# Designing a 64-residue minibinder around an arginine-edged patch on a pyruvyl transferase family protein

The residue that stands out at this site is an arginine: a positive charge on a loop, beside a largely greasy surface. The target is a polysaccharide pyruvyl transferase family protein from *Bavariicoccus seileri*, and the stretch modelled may be one domain of it.

Target sequence: MLAPKLIEEGLANNKKYKVAIIPHFKEQNHSFFAQLAKELDGSKLIDLRDEPHHVVEQIAQSELVISSSLHGLIVADSFRVPNLHLVVTNKLLGDGFKFDDYYSAYGLSHEYISFDEINDISKIPEMINNSYRITDEMVSEMQKNMIEAFPFNKDEGE

That arginine is R80. Near it lie D77, S78 and F79. The rest of the site offers greasy side chains (L11, V55, V56, I74, V75), two histidines (H53, H71) and two tyrosines (Y102, Y106).

The binder is a minibinder with three helices.

Starting design: SKSPEEKQLELGLFVYKNVKNKKDARRLLKIFKKKEKKARDEGDKELTIVYARVVALLEFLIEN

The predicted pose of the binder on its target:
Amino acid sequence: MLAPKLIEEGLANNKKYKVAIIPHFKEQNHSFFAQLAKELDGSKLIDLRDEPHHVVEQIAQSELVISSSLHGLIVADSFRVPNLHLVVTNKLLGDGFKFDDYYSAYGLSHEYISFDEINDISKIPEMINNSYRITDEMVSEMQKNMIEAFPFNKDEGE
Amino acid sequence: SKSPEEKQLELGLFVYKNVKNKKDARRLLKIFKKKEKKARDEGDKELTIVYARVVALLEFLIEN
């Protein structure tokens, strides 16, 4: 069963959180993430070491994602949740290679922000949306005719 | 005839709803790695990304 609203607006997912905050497991206790969780209303600090289905559910129920973990960004992308890569430490061993492998190997644009460049935490939702809107516009332009042709049966439960 | 975006969301939901344990995830991982390689070999960049994300989601479920 397919509905355009599920794909574009996320209403069928019953969003519970405005911003999912997803530290890399090595950074789970970094003070900036605690600050984000305290200061962003409606946010949810996620621990990627929790039960995996629960983690995926929390991300899918979020309107926005900010994450220092590649897994957080990839799961968000899998559910088309707008997301932004946050860099908290400049040198997680091996993580730079994994990000480059994901983004550059598939021709994706890689945008990130360092935590020390964020002067106003209340602007984070805007930062995420701005990054995602640019990417979404590129994809939408390529695929808009197929989206408009998406089948939509009347009463038969589709 | 589905867009890559629609396919991405449907596959994410499929994995979430149907993968109950790591054994299920490992079984599907083999399948989607083959789909990713085929899409890459055919030069379908958008479909390659879709399957790569599904592979990464399955790897997350296996590792955690």
């Amino acid at each position: 069963m397919l509905a355009p609203k599920l794909i574009e607006e996320g209403l069928a997912n019953n969003k519970k959180y405005k911003v999912a905050i997803i530290p890399h497991f090595k950074e789970q206790n970094h003070s900036f993430f605690a600050q984000l969780a305290k200061e962003l209303d409606g946010s949810k600090l996620i621990d990627l070491r929790d039960e995996p289905h629960h983690v995926v559910e929390q991300i899918a129920q979020s309107e926005l994602v900010i994450s220092s973990s590649l897994h957080g960004l990839i799961v968000a992308d899998s559910f088309r949740v707008p997301n932004l890569h946050l860099v908290v430490t400049n040198k997680l061993l091996g993580d730079g290679f994994k990000f480059d492998d994901y983004y550059s190997a598939y021709g994706l644009s890689h945008e990130y922000i360092s935590f020390d460049e964020i002067n106003d935490i209340s602007k984070i939702p805007e930062m995420i949306n701005n990054s995602y809107r640019i990417t979404d516009e590129m994809v939408s332009e390529m695929q808009k005719n197929m989206i408009e042709a998406f089948p939509f049966n009347k009463d038969e439960g589709e | 005839s589905k867009s890559p975006e629609e396919k991405q969301l449907e596959l994410g939901l499929f994995v979430y709803k149907n993968v109950k344990n790591k054994k299920d995830a490992r079984r599907l991982l083999k399948i989607f790695k083959k789909k990713e390689k085929k899409a890459r070999d055919e030069g379908d960049k958008e479909l390659t990304i879709v399957y790569a994300r599904v592979v990464a989601l399955l790897e997350f479920l296996i590792e955690n």

Every structure and every binding result here is computed; nothing was measured. The starting design has no reliable modelled pose, so its contacts can't be read at first. Each round mutates the incumbent, meaning the best design so far.

## Round 1: S1→W and E46→N

S1 sits in the loop at the binder's start, and E46 is near the beginning of helix 3. One mutation adds a large aromatic ring, and the other removes a negative charge. With no dependable pose, neither old residue has a known partner.

The pair is predicted to bind worse, so the starting design remains the incumbent. The variant has no trustworthy pose either, and the contacts can't explain the drop.

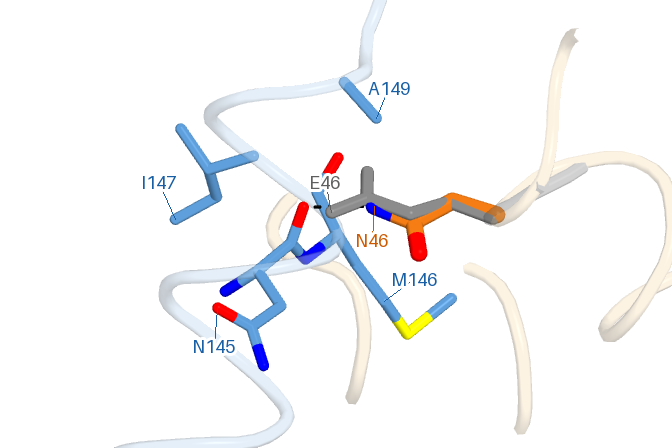
Close-up of E46→N, with the old binder laid onto the new pose, old side chain gray, new one orange, and target residues N145, M146, I147 and A149 blue. These views use one predicted model apiece and draw its polar contacts as dashes; the text counts only contacts that most of the models share.

## Round 2: K2→M, T48→Y and F60→V

K2 is in the first loop, while T48 and F60 are on helix 3. The mutations swap a charge for a greasy chain, a small polar residue for a tyrosine, and an aromatic ring for a small branched chain. What the old residues touch is still unknown.

Predicted affinity decreases, and the incumbent stays. No contacts can be read for the variant. Losing the ring at 60 may matter on a greasy surface, but three changes came together.

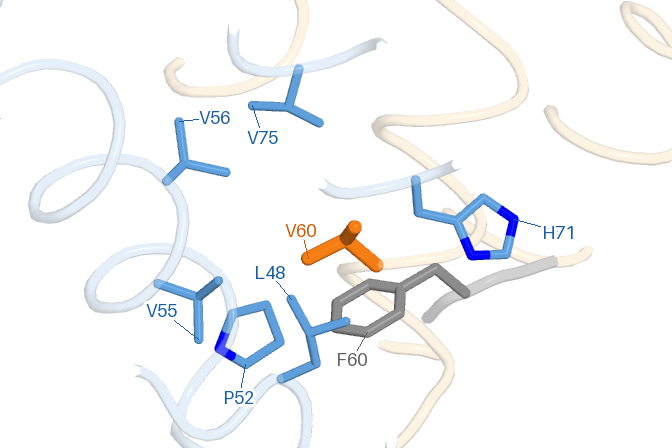
Close-up of F60→V, with target residues L48, P52, V55, V56, H71 and V75.

## Round 3: P4→T, L13→N and F60→L

P4 and L13 are on helix 1, and F60 is mutated again, this time to a larger greasy residue than valine. L13→N puts a polar amide where a greasy chain was. The incumbent still offers no contacts to compare.

This trio also comes out behind in the prediction, and the starting design is kept. Again there is no usable pose. Position 60 has now lost its ring in two poorer variants, which is suggestive, though never in isolation.

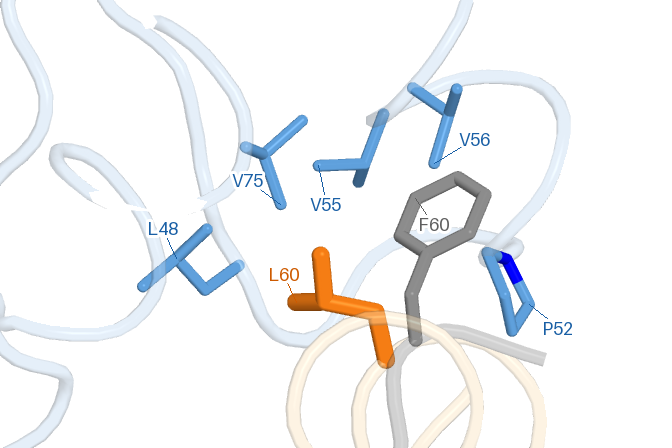
Close-up of F60→L, with the old binder laid onto the new pose and target residues L48, P52, V55, V56 and V75.

## Round 4: K2→L and R53→K

K2 returns, now as leucine. R53, in the middle of helix 3, becomes lysine, which keeps the positive charge but has a different end group. Neither old residue has a readable partner.

The double mutant is a poorer predicted binder, so nothing is carried forward. The contacts are silent on why, and the two mutations can't be separated.

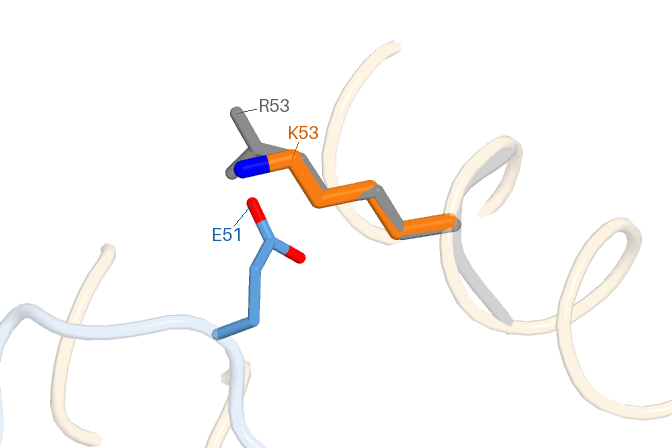
Close-up of R53→K, with the old binder laid onto the new pose and target residue E51.

## Round 5: E46→D and R53→A

E46→D keeps the negative charge on a shorter side chain. R53→A removes both the charge and most of the side chain. The incumbent's contacts remain unknown.

Once more the variant is expected to be a weaker binder, and the starting design stands. No dependable pose appears, so any reason would be a guess.

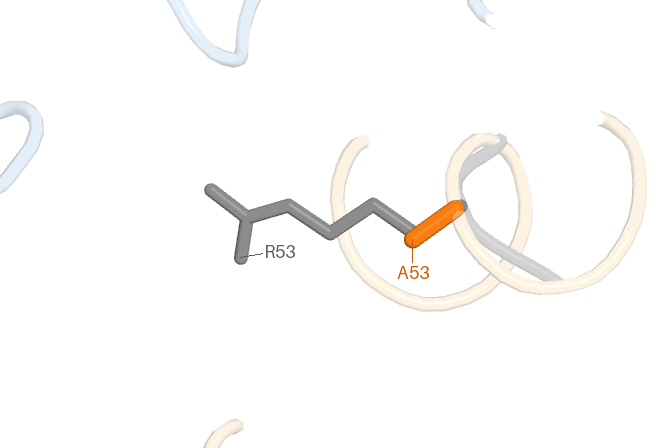
Close-up of R53→A, with the old binder laid onto the new pose and no target residue close enough to be drawn.

## Round 6: K45→R and L61→F

Both positions are on helix 3, K45 at its start and L61 near its end. The first mutation keeps a positive charge, and the second replaces a greasy chain with an aromatic one. The old contacts are unknown.

Predicted affinity increases by a large margin, and both mutations are carried forward. A confident pose now appears. The binder's R45 side chain hydrogen-bonds to the target backbone at Y106 and rests against M142 and M146, while F61 sits against P52, H53 and V56. A broad ring plausibly suits that greasy patch, but the two mutations share the credit.

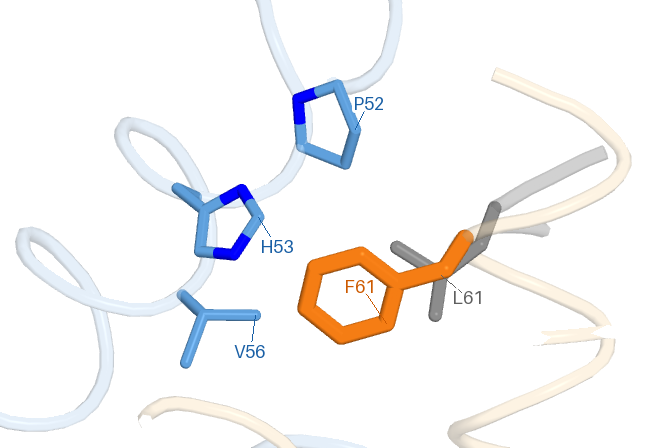
Close-up of L61→F, with target residues P52, H53 and V56.

## Round 7: E5→D and Y16→F

Both residues are on helix 1. In the new incumbent, E5 lies against the target's R80. Y16 covers L11, H53 and V56, and its backbone hydrogen-bonds to H53. The mutations shorten the acid and remove the tyrosine's hydroxyl.

The prediction calls it level, so the incumbent stays. D5 still meets R80, now with a salt bridge. F16 keeps its greasy contacts and the backbone bond, and adds E57. The likely reason is that both swaps preserve what matters: a negative charge at 5 and a ring at 16.

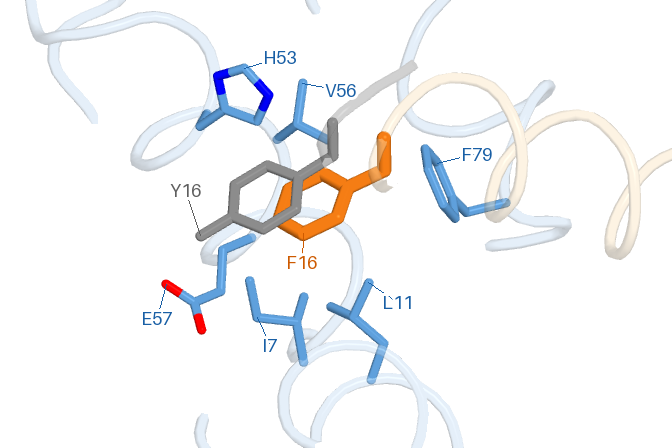
Close-up of Y16→F, with target residues I7, L11, H53, V56, E57 and F79.

## Round 8: V19→Y and R53→W

V19, in the loop after helix 1, hydrogen-bonds to H53 through its backbone. R53 now has visible partners: a salt bridge with D77 and a hydrogen bond to Y102. The mutations bring in two large aromatics.

This variant is predicted to bind far worse, and it is dropped. The confident pose disappears. Tryptophan has no positive charge to offer D77, which probably hurts, though V19→Y may contribute.

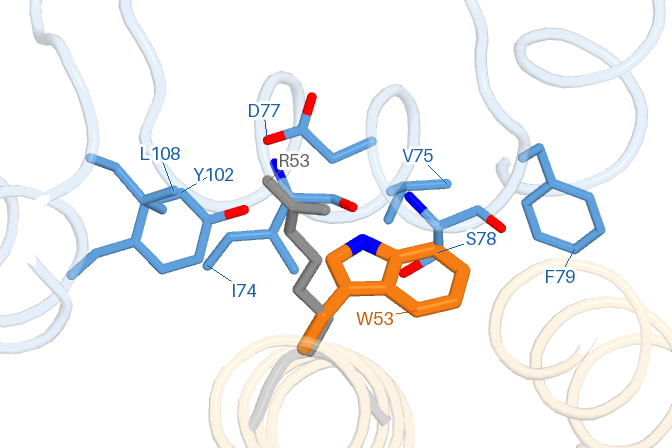
Close-up of R53→W, with the variant laid onto the earlier design's pose and target residues I74, V75, D77, S78, F79, Y102 and L108.

## Round 9: E5→Q and E10→L

E5 lies against R80, while E10, further along helix 1, has no lasting contact with the target. Both mutations remove a negative charge: glutamine is close to glutamate in size, and leucine is greasy.

Predicted affinity decreases sharply, and the incumbent holds. No reliable pose survives. Losing the negative charge facing R80 is a reasonable suspect, since aspartate at 5 was tolerated, but E10→L came along too.

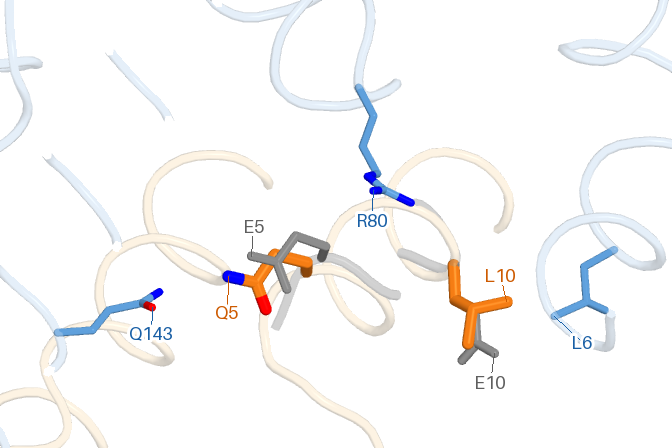
Close-up of E5→Q and E10→L, with the variant laid onto the earlier design's pose and target residues L6, R80 and Q143.

## Round 10: E46→Y, R53→N and N64→E

E46 hydrogen-bonds to the target's Q143. R53 pairs with D77 and Y102. N64, at the binder's tail, only grazes L48, R49, P52 and H71. The mutations bring in a tyrosine, an uncharged amide and a new negative charge.

The triple mutant comes out far behind in the prediction and is not kept. The pose is lost again. Asparagine is shorter than arginine and uncharged, so the pairing with D77 can't be kept; how much the other two mutations add is unknown.

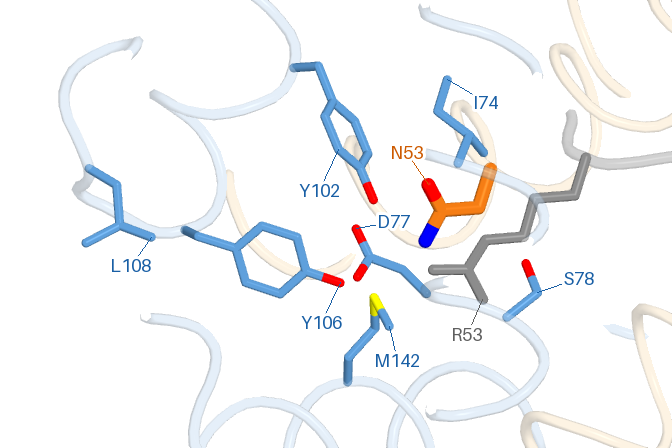
Close-up of R53→N, with target residues I74, D77, S78, Y102, Y106, L108 and M142.

## Round 11: Q8→R and E42→Q

Q8, on helix 1, rests against S78. E42, on helix 2, has no steady partner on the target. One mutation adds a positive charge, and the other removes a negative one.

It is a much poorer predicted binder, and the incumbent is unchanged. No dependable pose remains. A positive side chain at 8 would sit in the neighbourhood of R80, so repulsion is a fair inference, with E42→Q as a possible accomplice.

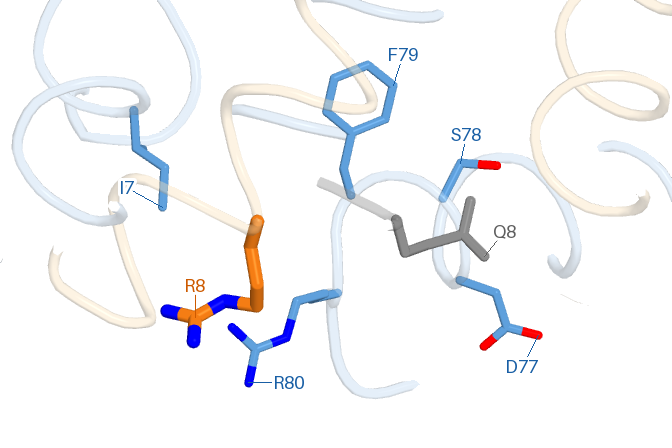
Close-up of Q8→R, with the variant laid onto the earlier design's pose and target residues I7, D77, S78, F79 and R80.

## Round 12: E10→R and I49→P

E10 has no steady contact. I49, on helix 3, sits against Y106. The mutations reverse a charge on helix 1 and put a proline inside a helix.

The variant is expected to be a weaker binder, so the incumbent stays. P49 still reaches Y106 and also A105, while R10 just grazes P4 and K5. However, the pose shifts, and the binder's L13 and F60 lose their contacts with L11 and V56. Proline fits poorly within helices, which may be the cause.

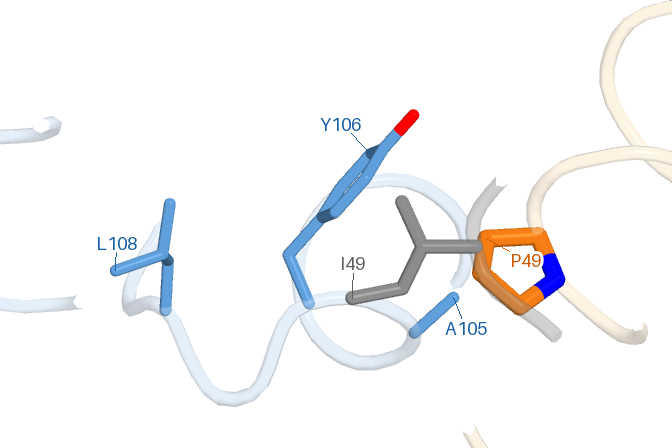
Close-up of I49→P, with target residues A105, Y106 and L108.

## Round 13: R40→L and L47→P

R40, on helix 2, has only slight contact with Y106. L47, on helix 3, has no steady target contact. The mutations trade a charge for a greasy chain and put proline in helix 3 once more.

Predicted binding falls heavily, and nothing is carried forward. The confident pose is gone. Since L47 makes little direct contact, damage to the helix is a likelier explanation than a lost partner, but R40→L is not ruled out.

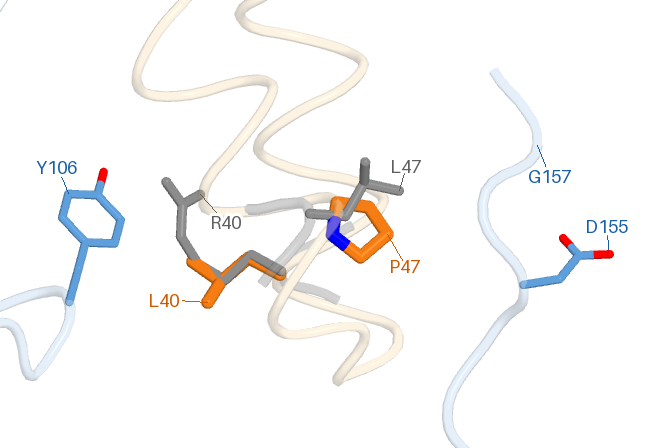
Close-up of L47→P and R40→L, with the variant laid onto the earlier design's pose and target residues Y106, D155 and G157.

## Round 14: L13→A, K33→R and A56→L

L13, on helix 1, touches L11 and F79. K33, on helix 2, has no steady target contact. A56, on helix 3, sits against I74. One greasy chain shrinks, another grows, and a positive charge is kept.

The trio is predicted to bind better, and all three mutations join the incumbent. A13 keeps only a light touch on F79, but L56 now covers both I74 and Y102, and Q8 reaches R80 as well. The larger greasy chain at 56 probably helps, though no variant isolates it.

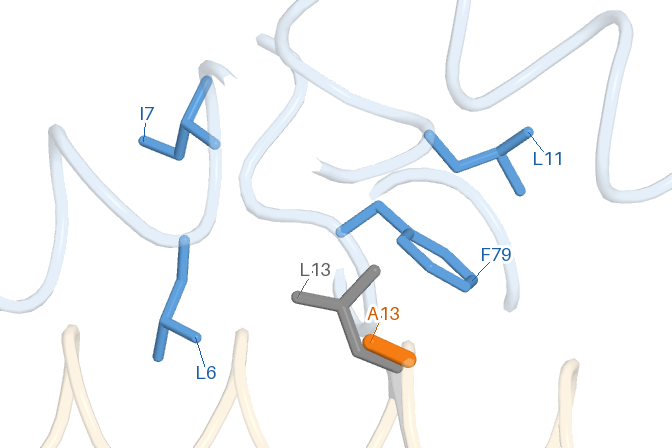
Close-up of L13→A, with target residues L6, I7, L11 and F79.

## Round 15: G12→A, L58→A and E63→D

G12, on helix 1, makes light contact with S78 and F79. L58 has no steady partner, and E63, near the end of helix 3, hydrogen-bonds to H71. The mutations add a methyl group, trim a greasy chain and shorten an acid.

There is no real change in predicted affinity, so the incumbent stays. A12 fits more fully against S78 and F79, but D63 only grazes H71. Elsewhere, Q8 gains bonds to the backbone of D77 and S78, while E36 loses Y106 and R45 loses the G107 backbone. Gains and losses may simply offset.

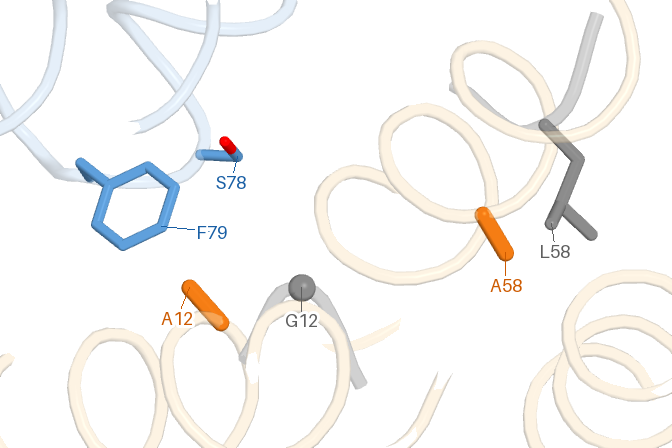
Close-up of G12→A and L58→A, with target residues S78 and F79.

## Round 16: G12→A and L28→Y

G12→A is tried again, now with L28→Y on helix 2. G12 lightly touches S78 and F79; L28 touches nothing steadily on the target.

The prediction again shows a tie, and the incumbent is kept. A12 repeats its closer fit against S78 and F79, and Y28 finds no target partner. A single methyl group seems to be worth little here.

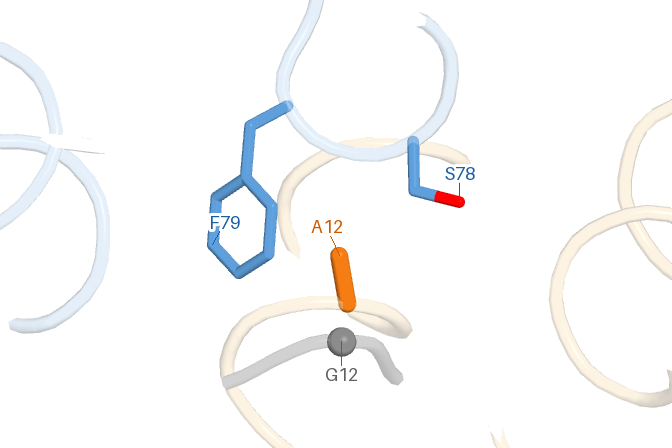
Close-up of G12→A, with target residues S78 and F79.

## Round 17: V54→I and E63→D

V54, on helix 3, has no steady target contact, and E63 hydrogen-bonds to H71. Both mutations are conservative: one greasy chain gets slightly larger, and one acid gets shorter.

Even so, the pair is predicted to bind far worse and is dropped, with no reliable pose left. E63→D came through round 15 without a loss, so suspicion falls on V54→I or on the combination. The contacts don't explain why.

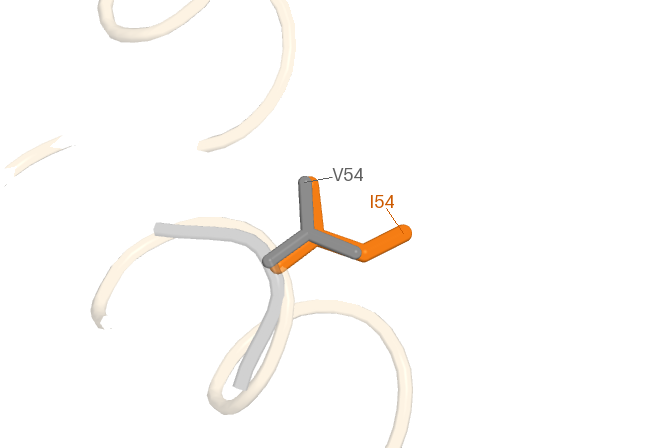
Close-up of V54→I, with the variant laid onto the earlier design's pose and no target residue close enough to be drawn.

## Round 18: L28→Y and L29→H

These neighbours on helix 2 both lack steady target contacts. The mutations replace two greasy chains with more polar aromatic ones.

The double mutant is a better predicted binder, and both mutations are carried forward. Neither new residue touches the target steadily; the one gain is the binder's L57 settling against V75. L28→Y made no difference alongside G12→A, so L29→H may matter more, but the contacts don't settle it.

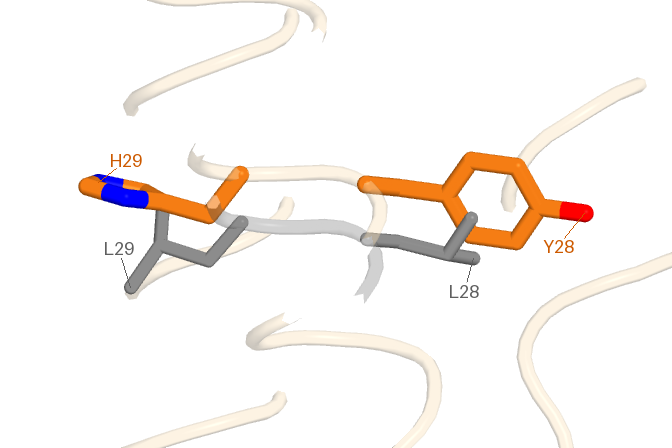
Close-up of L28→Y and L29→H, with no target residue close enough to be drawn.

## Round 19: N21→T, K34→R and E63→D

N21, in the loop after helix 1, and K34, on helix 2, have no steady target contacts. E63 bonds to H71. The mutations are all modest, and two of them keep the charge.

Predicted affinity holds steady, and the incumbent remains. T21 and R34 find no partners, and D63 only grazes H71. The shorter acid probably reaches less well, yet that bond seems to carry little weight.

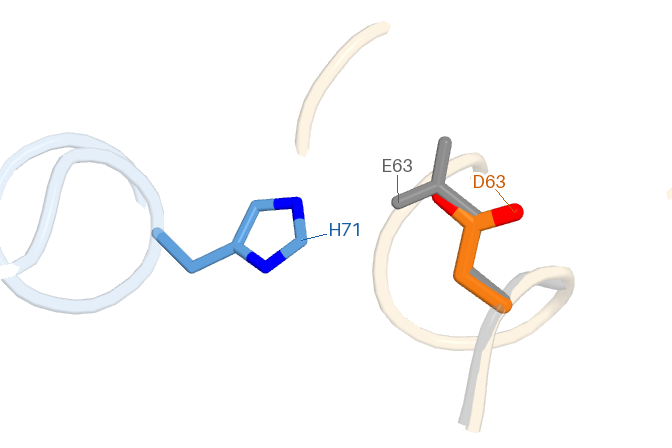
Close-up of E63→D, with target residue H71.

## The best design

The round 18 design finishes on top, and is predicted to bind far better than the start. It carries K45→R, L61→F, L13→A, K33→R, A56→L, L28→Y and L29→H.

Final design: SKSPEEKQLELGAFVYKNVKNKKDARRYHKIFRKKEKKARDEGDRELTIVYARVVLLLEFFIEN

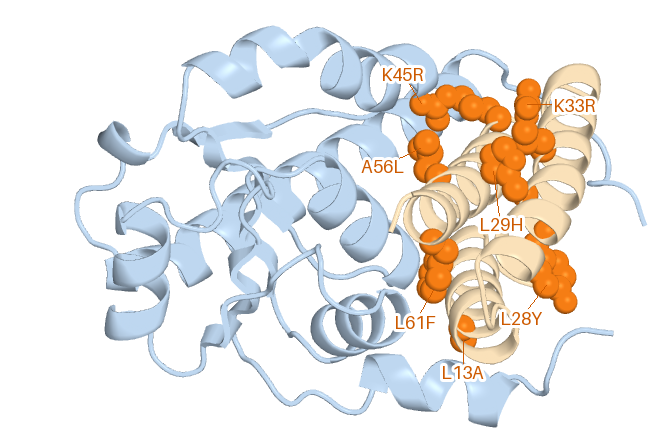
The whole final complex, with the target pale blue, the binder pale orange, and side chains that differ from the start shown as orange spheres.

## What this target wants from a binder

The predictions favor aromatic rings over the greasy patch. The binder's F60 and F61 cover P52 and V56, with F60 also reaching L48, V55 and H71, and Y16 sits on L11, H53 and V56. Phenylalanine at 16 does as well as tyrosine, while valine or leucine at 60 appeared only in poorer variants, always with other mutations. Leucines at 56 and 57 suit I74, Y102 and V75.

Charge matters around R80 and D77. Position 5 favors an acid: aspartate holds level, while glutamine came with a steep predicted loss. Position 53 favors arginine, which meets D77 and Y102; lysine, alanine, tryptophan and asparagine all came out behind, though never alone. Position 8 favors a neutral glutamine near S78 and R80, and a positive charge there looks risky.

Near Y106, the model favors R45 bonding to the target's backbone, with I49 and A52 alongside. An acid at 63 can bond to H71, but its exact length matters little.

What to avoid, on these predictions, is proline within helix 3 and the assumption that residues away from the target are free to change. V54→I may be costly and the mutations at 28 and 29 helpful, all without steady target contacts.